User: The target is a glycoside hydrolase family 3 C-terminal domain-containing protein from Streptomycetaceae.

Target sequence: MPDRDPHAVVLLTNRTSSRISTSGGPALPLRDALRVYTEHLDIGVAARYATVVSDLADADVALLRLPEEHADAELDRIVDIAASVPTVAVIDLYRPAAVADLVGYCAALLGTRGADDEGVLDVVFGRYAPAGRLVDALPADAEPLFETGHGLSY

Starting binder: ATALEEAEELRRYFKAGGLSDAELAEIRDRIVGLFKYMNRQGELSPSDREAKDIASYLLGEVMAVIFARRRAAKKR

A model of the two together, with the target as the first chain:
């Protein structure tokens, strides 16, 4: 059976989002009543957690598992999504990219060290609390937004 | 006008209050334009970084209002 390791998922930011929280609490964990637009997550797996919609106009929240970053066009598209619905992003901590931009656009930001989609979704929907902590500062080569050892939980 | 001047103007516009749905959408679209401008710059000047910080905070505030209004409209 799958190896669900909550240490494989680091919760980097989790802002207050009155839009998807009823009490002005943080955006994550997501309520399963929300309609979710997903990218780069297996739809069949995601459908076990919430109603998955194919159109942003129908979504209460976007959940984007970001592939290896390619420059300006991808960031432009992500900000368009974030200006349409509250957006939760998941980045690859082995190749972190655009951290400052995503912090600016997104209601929540997670990092993963190889978690499968179910591992990510378990954290996003609160089946497990995230237990991961950064092993490197982000970004590593300048004034970091997040230091080594950073990780939020529920 | 500079990106910082635009970001500051949008913040003032939003904080003045009493905004229609069309005015909120205008502010949202101009904030998105600021991000897209900054995405093309590569390295950001100090003033562009300040503009980005203002735009980031403001986008969250504006979208919270837009979506709260959308939710209220659906409940009628």

All structures, and all verdicts on whether a change helps, harms or preserves binding, are computed rather than measured.

The first mutant has K36A and R71E. Binder K36 lies against target D76 and V79 and forms a salt bridge with D80, while binder R71 hydrogen-bonds to the backbone of target S18. What happens?

Model: By the model, it is far less likely to bind than the start, which stays the best design so far. No reliable binding arrangement emerges. Losing the salt bridge is a plausible cause, though the new glutamate may contribute.

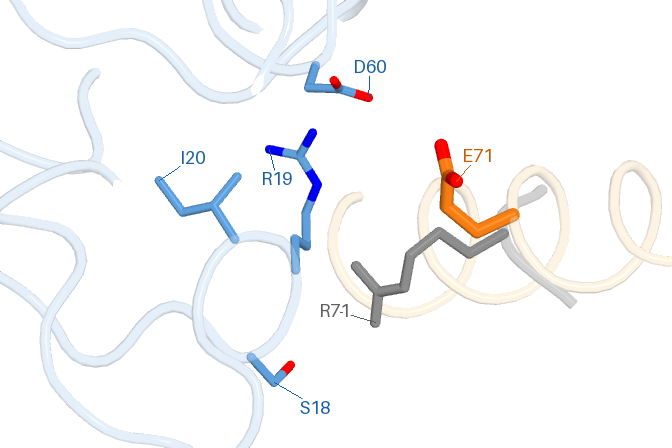
R71E overlaid on the earlier pose near target S18, R19 and D60, with the old side chain gray, the new one orange and target residues blue. In every panel, a dashed line is a polar contact in that particular model; some don't hold up in repeat predictions, and the text doesn't count them.

User: What about Y57E with R71A? Binder Y57 has no consistent target contact, and R71 has that backbone hydrogen bond.

Model: This mutant is more likely to bind, by the model, and becomes the best design so far. E57 makes no consistent contact either, and A71 just grazes target R19. The hydrogen bond appears dispensable, but the contacts don't explain the gain.

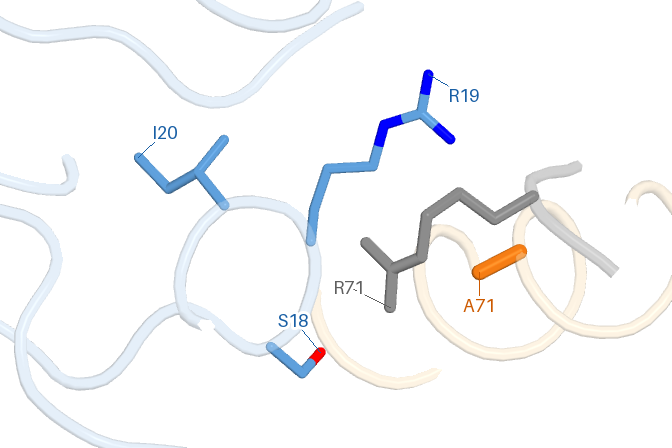
R71A beside target S18, R19 and I20.

User: Building on that, how do E6I and K36R fare? E6, in the binder's first helix, has no regular target partner, while K36 pairs with target D80.

Model: The model makes binding far less likely, so neither is kept. It cannot place the binder with confidence. Arginine preserves the charge, so its different shape may matter, but E6I could also be responsible.

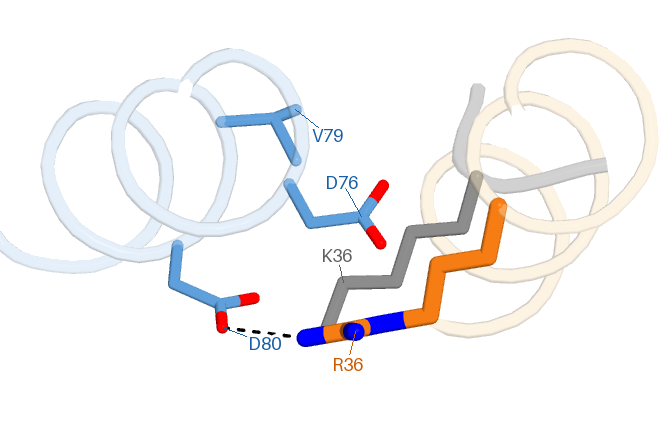
K36R with target D76, V79 and D80.

User: And G60A with R70Q? Binder G60 brushes target R15, and binder R70 hydrogen-bonds to the backbone of target S84.

Model: Binding is far more likely, by the model, making this the best design so far. A60 lightly touches target R15 and G104, and Q70 hydrogen-bonds to target R19, while binder S56 eases off target G104. Alanine may steady the third helix, and glutamine removes a positive charge near target R19. Either could account for the gain.

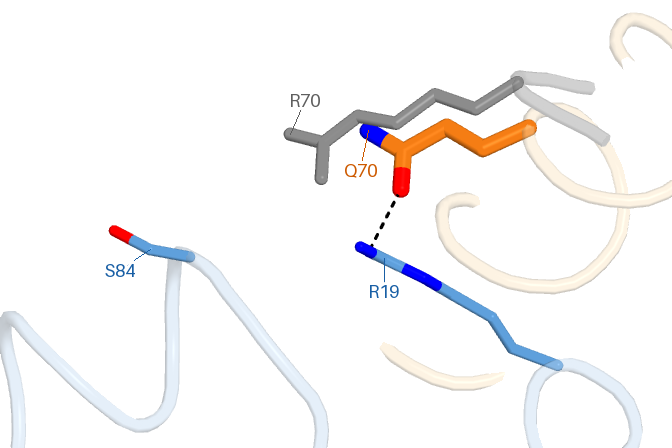
R70Q with target R19 and S84.

User: Binder M63 rests on target A83, and binder F67 on target R19, S84, V85 and P86. What do M63Y and F67T do?

Model: They leave the binder far less likely to bind, by the model, and are dropped. No dependable complex is predicted. Threonine probably cannot cover the patch under the phenylalanine ring, and tyrosine may fit less easily than flexible methionine.

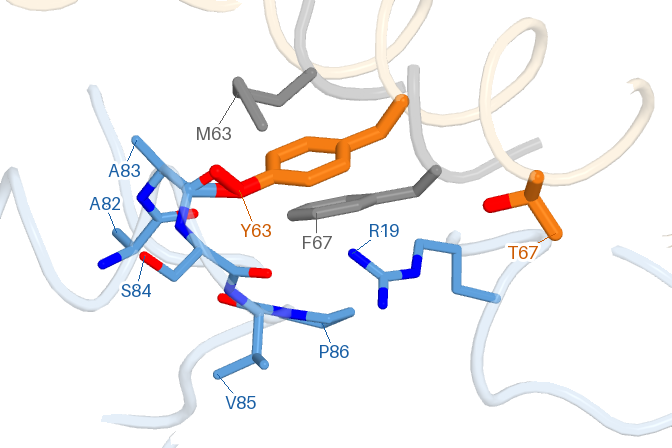
M63Y and F67T with target R19 and the stretch from A82 to P86.

User: What about S56L alone? Binder S56 now only skims target G104.

Model: The model rates this mutant more likely to bind, and it becomes the best design so far. L56 sits against target D101, G104 and Y105. Glycine has no side chain, so the larger, nonpolar leucine probably fills space over target G104 that serine leaves open.

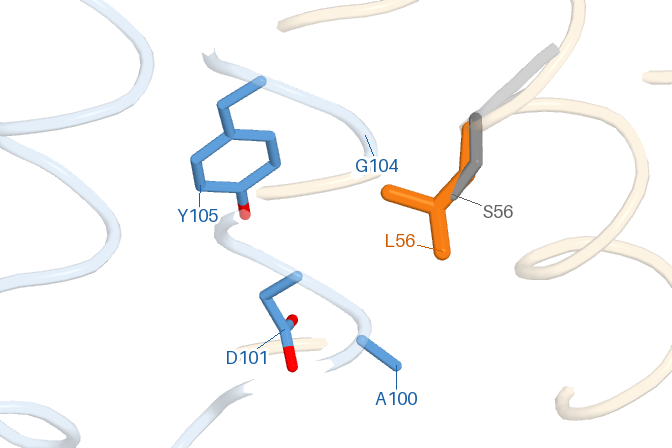
S56L with target A100, D101, G104 and Y105.

User: Next come F35L and F67R. Binder F35 contacts target V79 and Y105, and F67 covers the patch around target P86.

Model: This pair is far less likely to bind, by the model, and is set aside. Its position on the target is uncertain. Both changes remove aromatic rings that probably supply close packing, and arginine may also repel target R19.

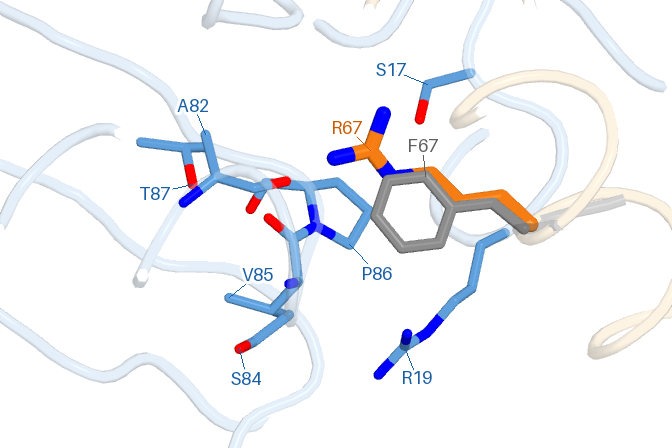
F67R overlaid on the earlier pose near target R19, S84, V85 and P86.

User: How about K36R with L59V? Binder K36 touches target D76 and pairs with D80, while binder L59 leans on target Y105.

Model: Binding becomes far less likely in the model, so the best design so far stands. There is no trustworthy structure to inspect. Valine is shorter and less suited to helices, so it may miss target Y105, but its effect cannot be separated from that of K36R.

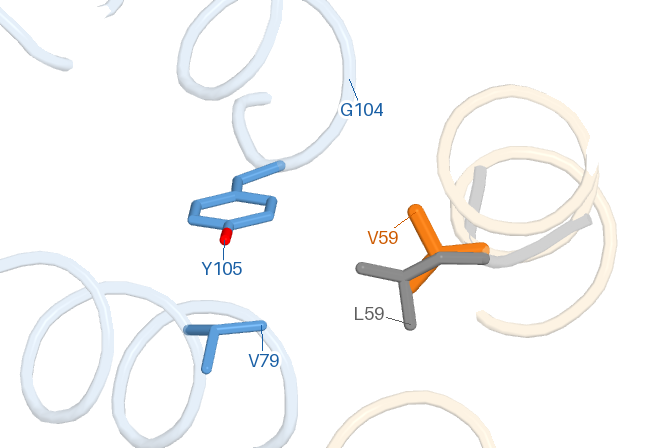
L59V overlaid on the earlier pose near target V79, G104 and Y105.

User: And R28W with F35V? Binder R28 lies on target A83, and F35 on target V79 and Y105.

Model: By the model, this mutant is far less likely to bind, and neither change carries forward. The binder finds no clear placement. Valine probably cannot span both of the ring's partners, and bulky tryptophan may crowd target A83.

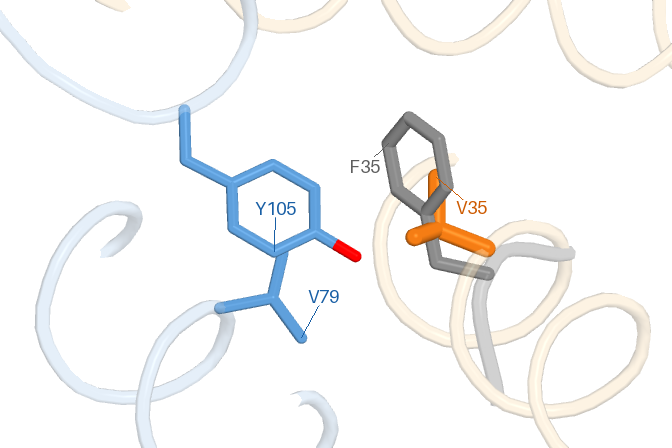
F35V overlaid on the earlier pose near target V79 and Y105.

User: Binder G33 and S47 have no lasting contact with the target. What follows from G33A and S47E?

Model: The mutant is about as likely to bind as before, by the model, so the best design so far is unchanged. Neither new residue engages the target consistently, which probably explains the tolerance.

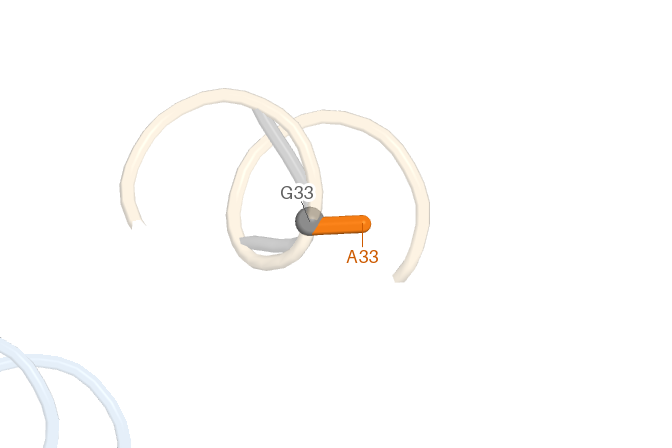
G33A, with no target residue close enough to be drawn.

User: What of R28S and V32N? Binder R28 contacts target A83, and binder V32 meets target V79.

Model: The model finds binding far less likely, and both are discarded. It gives no convincing arrangement for the complex. Serine lacks arginine's long carbon stem and asparagine puts a polar amide against a valine, so both may erode nonpolar packing.

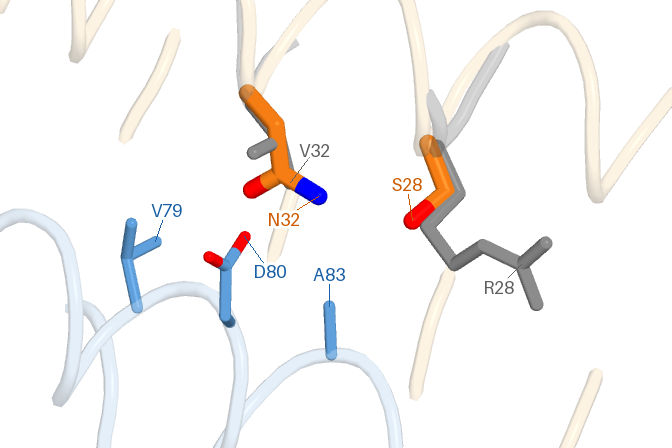
V32N and R28S overlaid on the earlier pose near target V79, D80 and A83.

User: Suppose R28G comes with A60G. Binder R28 sits on target A83, while binder A60 grazes target R15 and G104.

Model: That mutant is far less likely to bind, by the model, and is not kept. Its contacts cannot be read reliably. Two glycines remove side-chain surface and may loosen both of the binder's contacting helices.

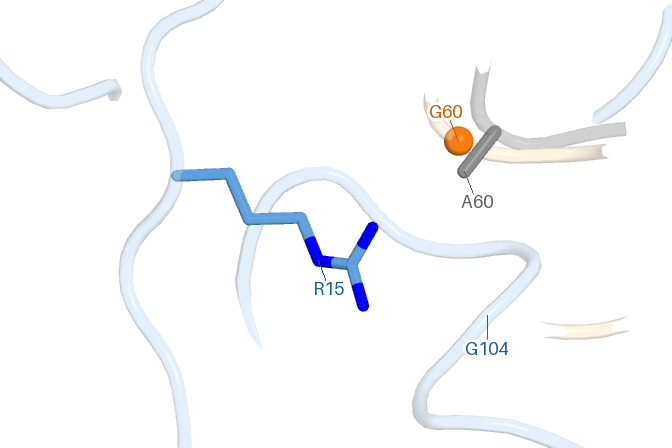
A60G with target R15 and G104.

User: How do L56S and L59F fare? Binder L56 covers target D101, G104 and Y105, and binder L59 also touches target Y105.

Model: The modelled likelihood of binding is about the same, so both leucines stay. S56 only brushes target G104, but F59 reaches target A82 and A83 as well as Y105. Binder K36 also picks up target V79, and binder N39 hydrogen-bonds to target Y105. These additions may offset the loss of L56.

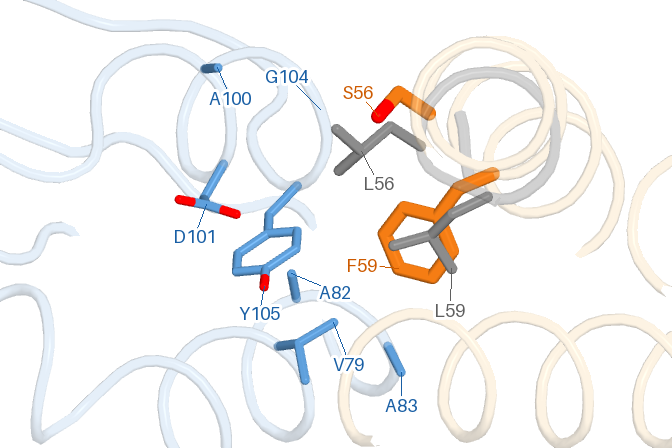
L59F and L56S with target A82, A83, D101, G104 and Y105.

User: What about K36N with N39R? Binder K36 pairs with target D80, and binder N39 rests on target L75 and hydrogen-bonds to D76.

Model: Together they make binding far less likely, by the model, and are left behind. No well-defined complex results. Asparagine at 36 cannot form the salt bridge, and arginine at 39 may be too long to reproduce the hydrogen bond.

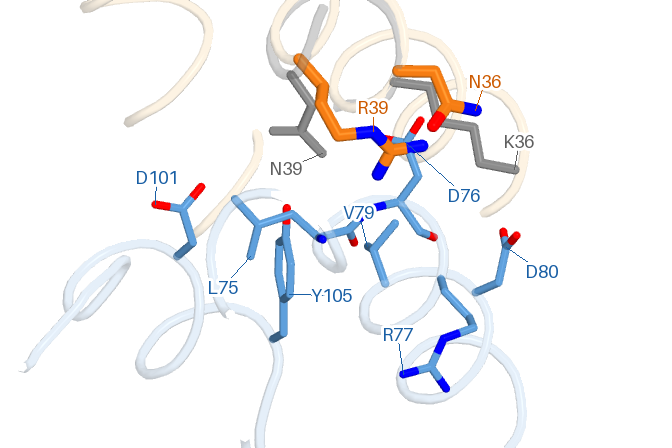
N39R and K36N overlaid on the earlier pose near target L75, D76, D80 and Y105.

User: And Y13R with L56A? Binder Y13 has no stable target contact, while L56 lies across target D101, G104 and Y105.

Model: The model judges this mutant far less likely to bind, so nothing carries forward. R13 has no stable contact either, and A56 scarcely reaches target A100 and G104. Binder K36 and A60 gain packing on target V79 and R15, respectively. Losing leucine's bulk probably hurts, though Y13R might also disturb the binder's fold.

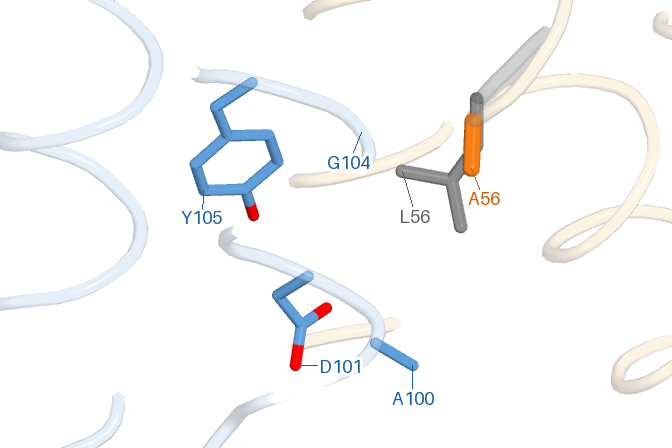
L56A with target A100, D101, G104 and Y105.

User: What happens with N39F and L56S? Binder N39 contacts target L75 and D76, and L56 covers the area around target G104.

Model: Binding is far less likely, by the model, and the best design so far holds. F39 lies against target L75, V79, D101 and Y105 but cannot hydrogen-bond to D76, which now pairs with binder R40. S56 just skims target G104. The new contacts apparently fail to make up for losing the hydrogen bond, the leucine or both.

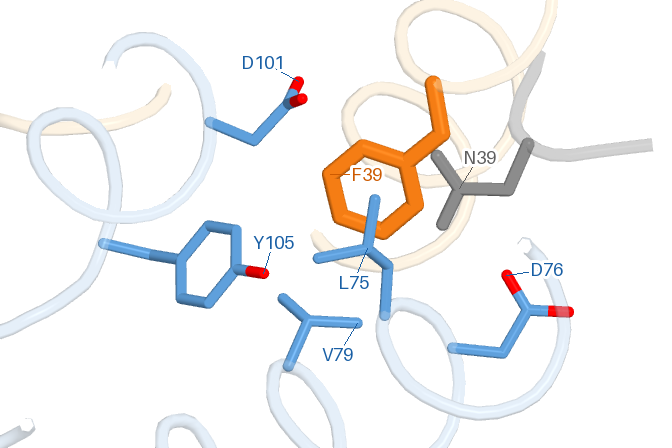
N39F with target L75, D76, V79, D101 and Y105.

User: How about R28K with K36R? Binder R28 touches target A83, and K36 contacts target D76 and D80.

Model: This mutant is less likely to bind, by the model, and is not adopted. K28 still meets target A83, and R36 keeps the salt bridge to target D80 but no longer rests on D76. Binder R40 pairs with target D76, binder N39 hydrogen-bonds to target Y105, and binder K74 is no longer near target R19. Those shifts look favorable, so the contacts don't fully explain the result. With both charges preserved, side-chain shape probably matters.

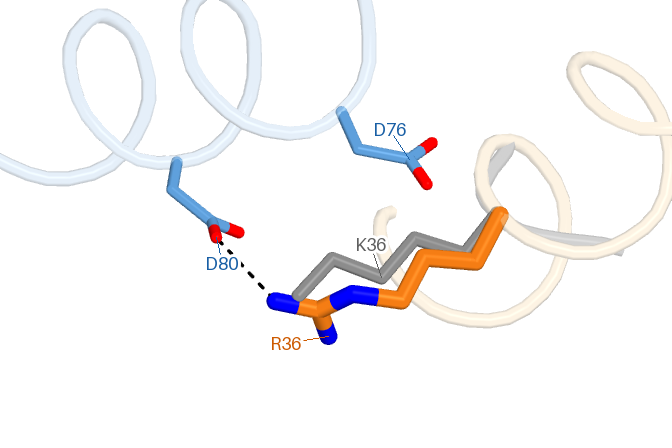
K36R with target D76 and D80.

User: Which design ranks highest overall?

Model: The one carrying S56L, Y57E, G60A, R70Q and R71A. By the model, it is far more likely to bind than the start, and its interface is predicted with confidence.

Its sequence: ATALEEAEELRRYFKAGGLSDAELAEIRDRIVGLFKYMNRQGELSPSDREAKDIALELLAEVMAVIFARQAAAKKR

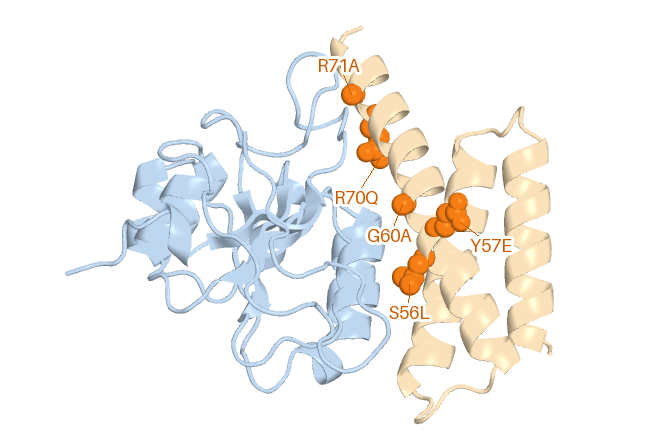
The whole final complex, with the target pale blue, the binder pale orange and side chains that differ from the start as orange spheres.

User: What does this target want from a binder?

Model: On the binder's second helix, the predictions favor R28 against target A83, nonpolar V32 and aromatic F35 over target V79, K36 paired with target D80, and N39 hydrogen-bonded to target D76.

On the third helix, they favor nonpolar bulk near target G104 and Y105, supplied by binder L56 and L59, or about equally by F59 with S56. Binder K52 pairs with target D101, though no mutant tests it. Flexible M63 and aromatic F67 cover the target from A83 to P86. Alanine at binder position 60 and uncharged residues at 70 and 71, near target R19, are also favored.

The predictions disfavor removing the binder's interface phenylalanines, replacing K36 even with arginine, putting glycines in the contacting helices, or shrinking L56 without compensation. Only S56L is tested alone, so the other preferences are inferred from contacts and paired changes.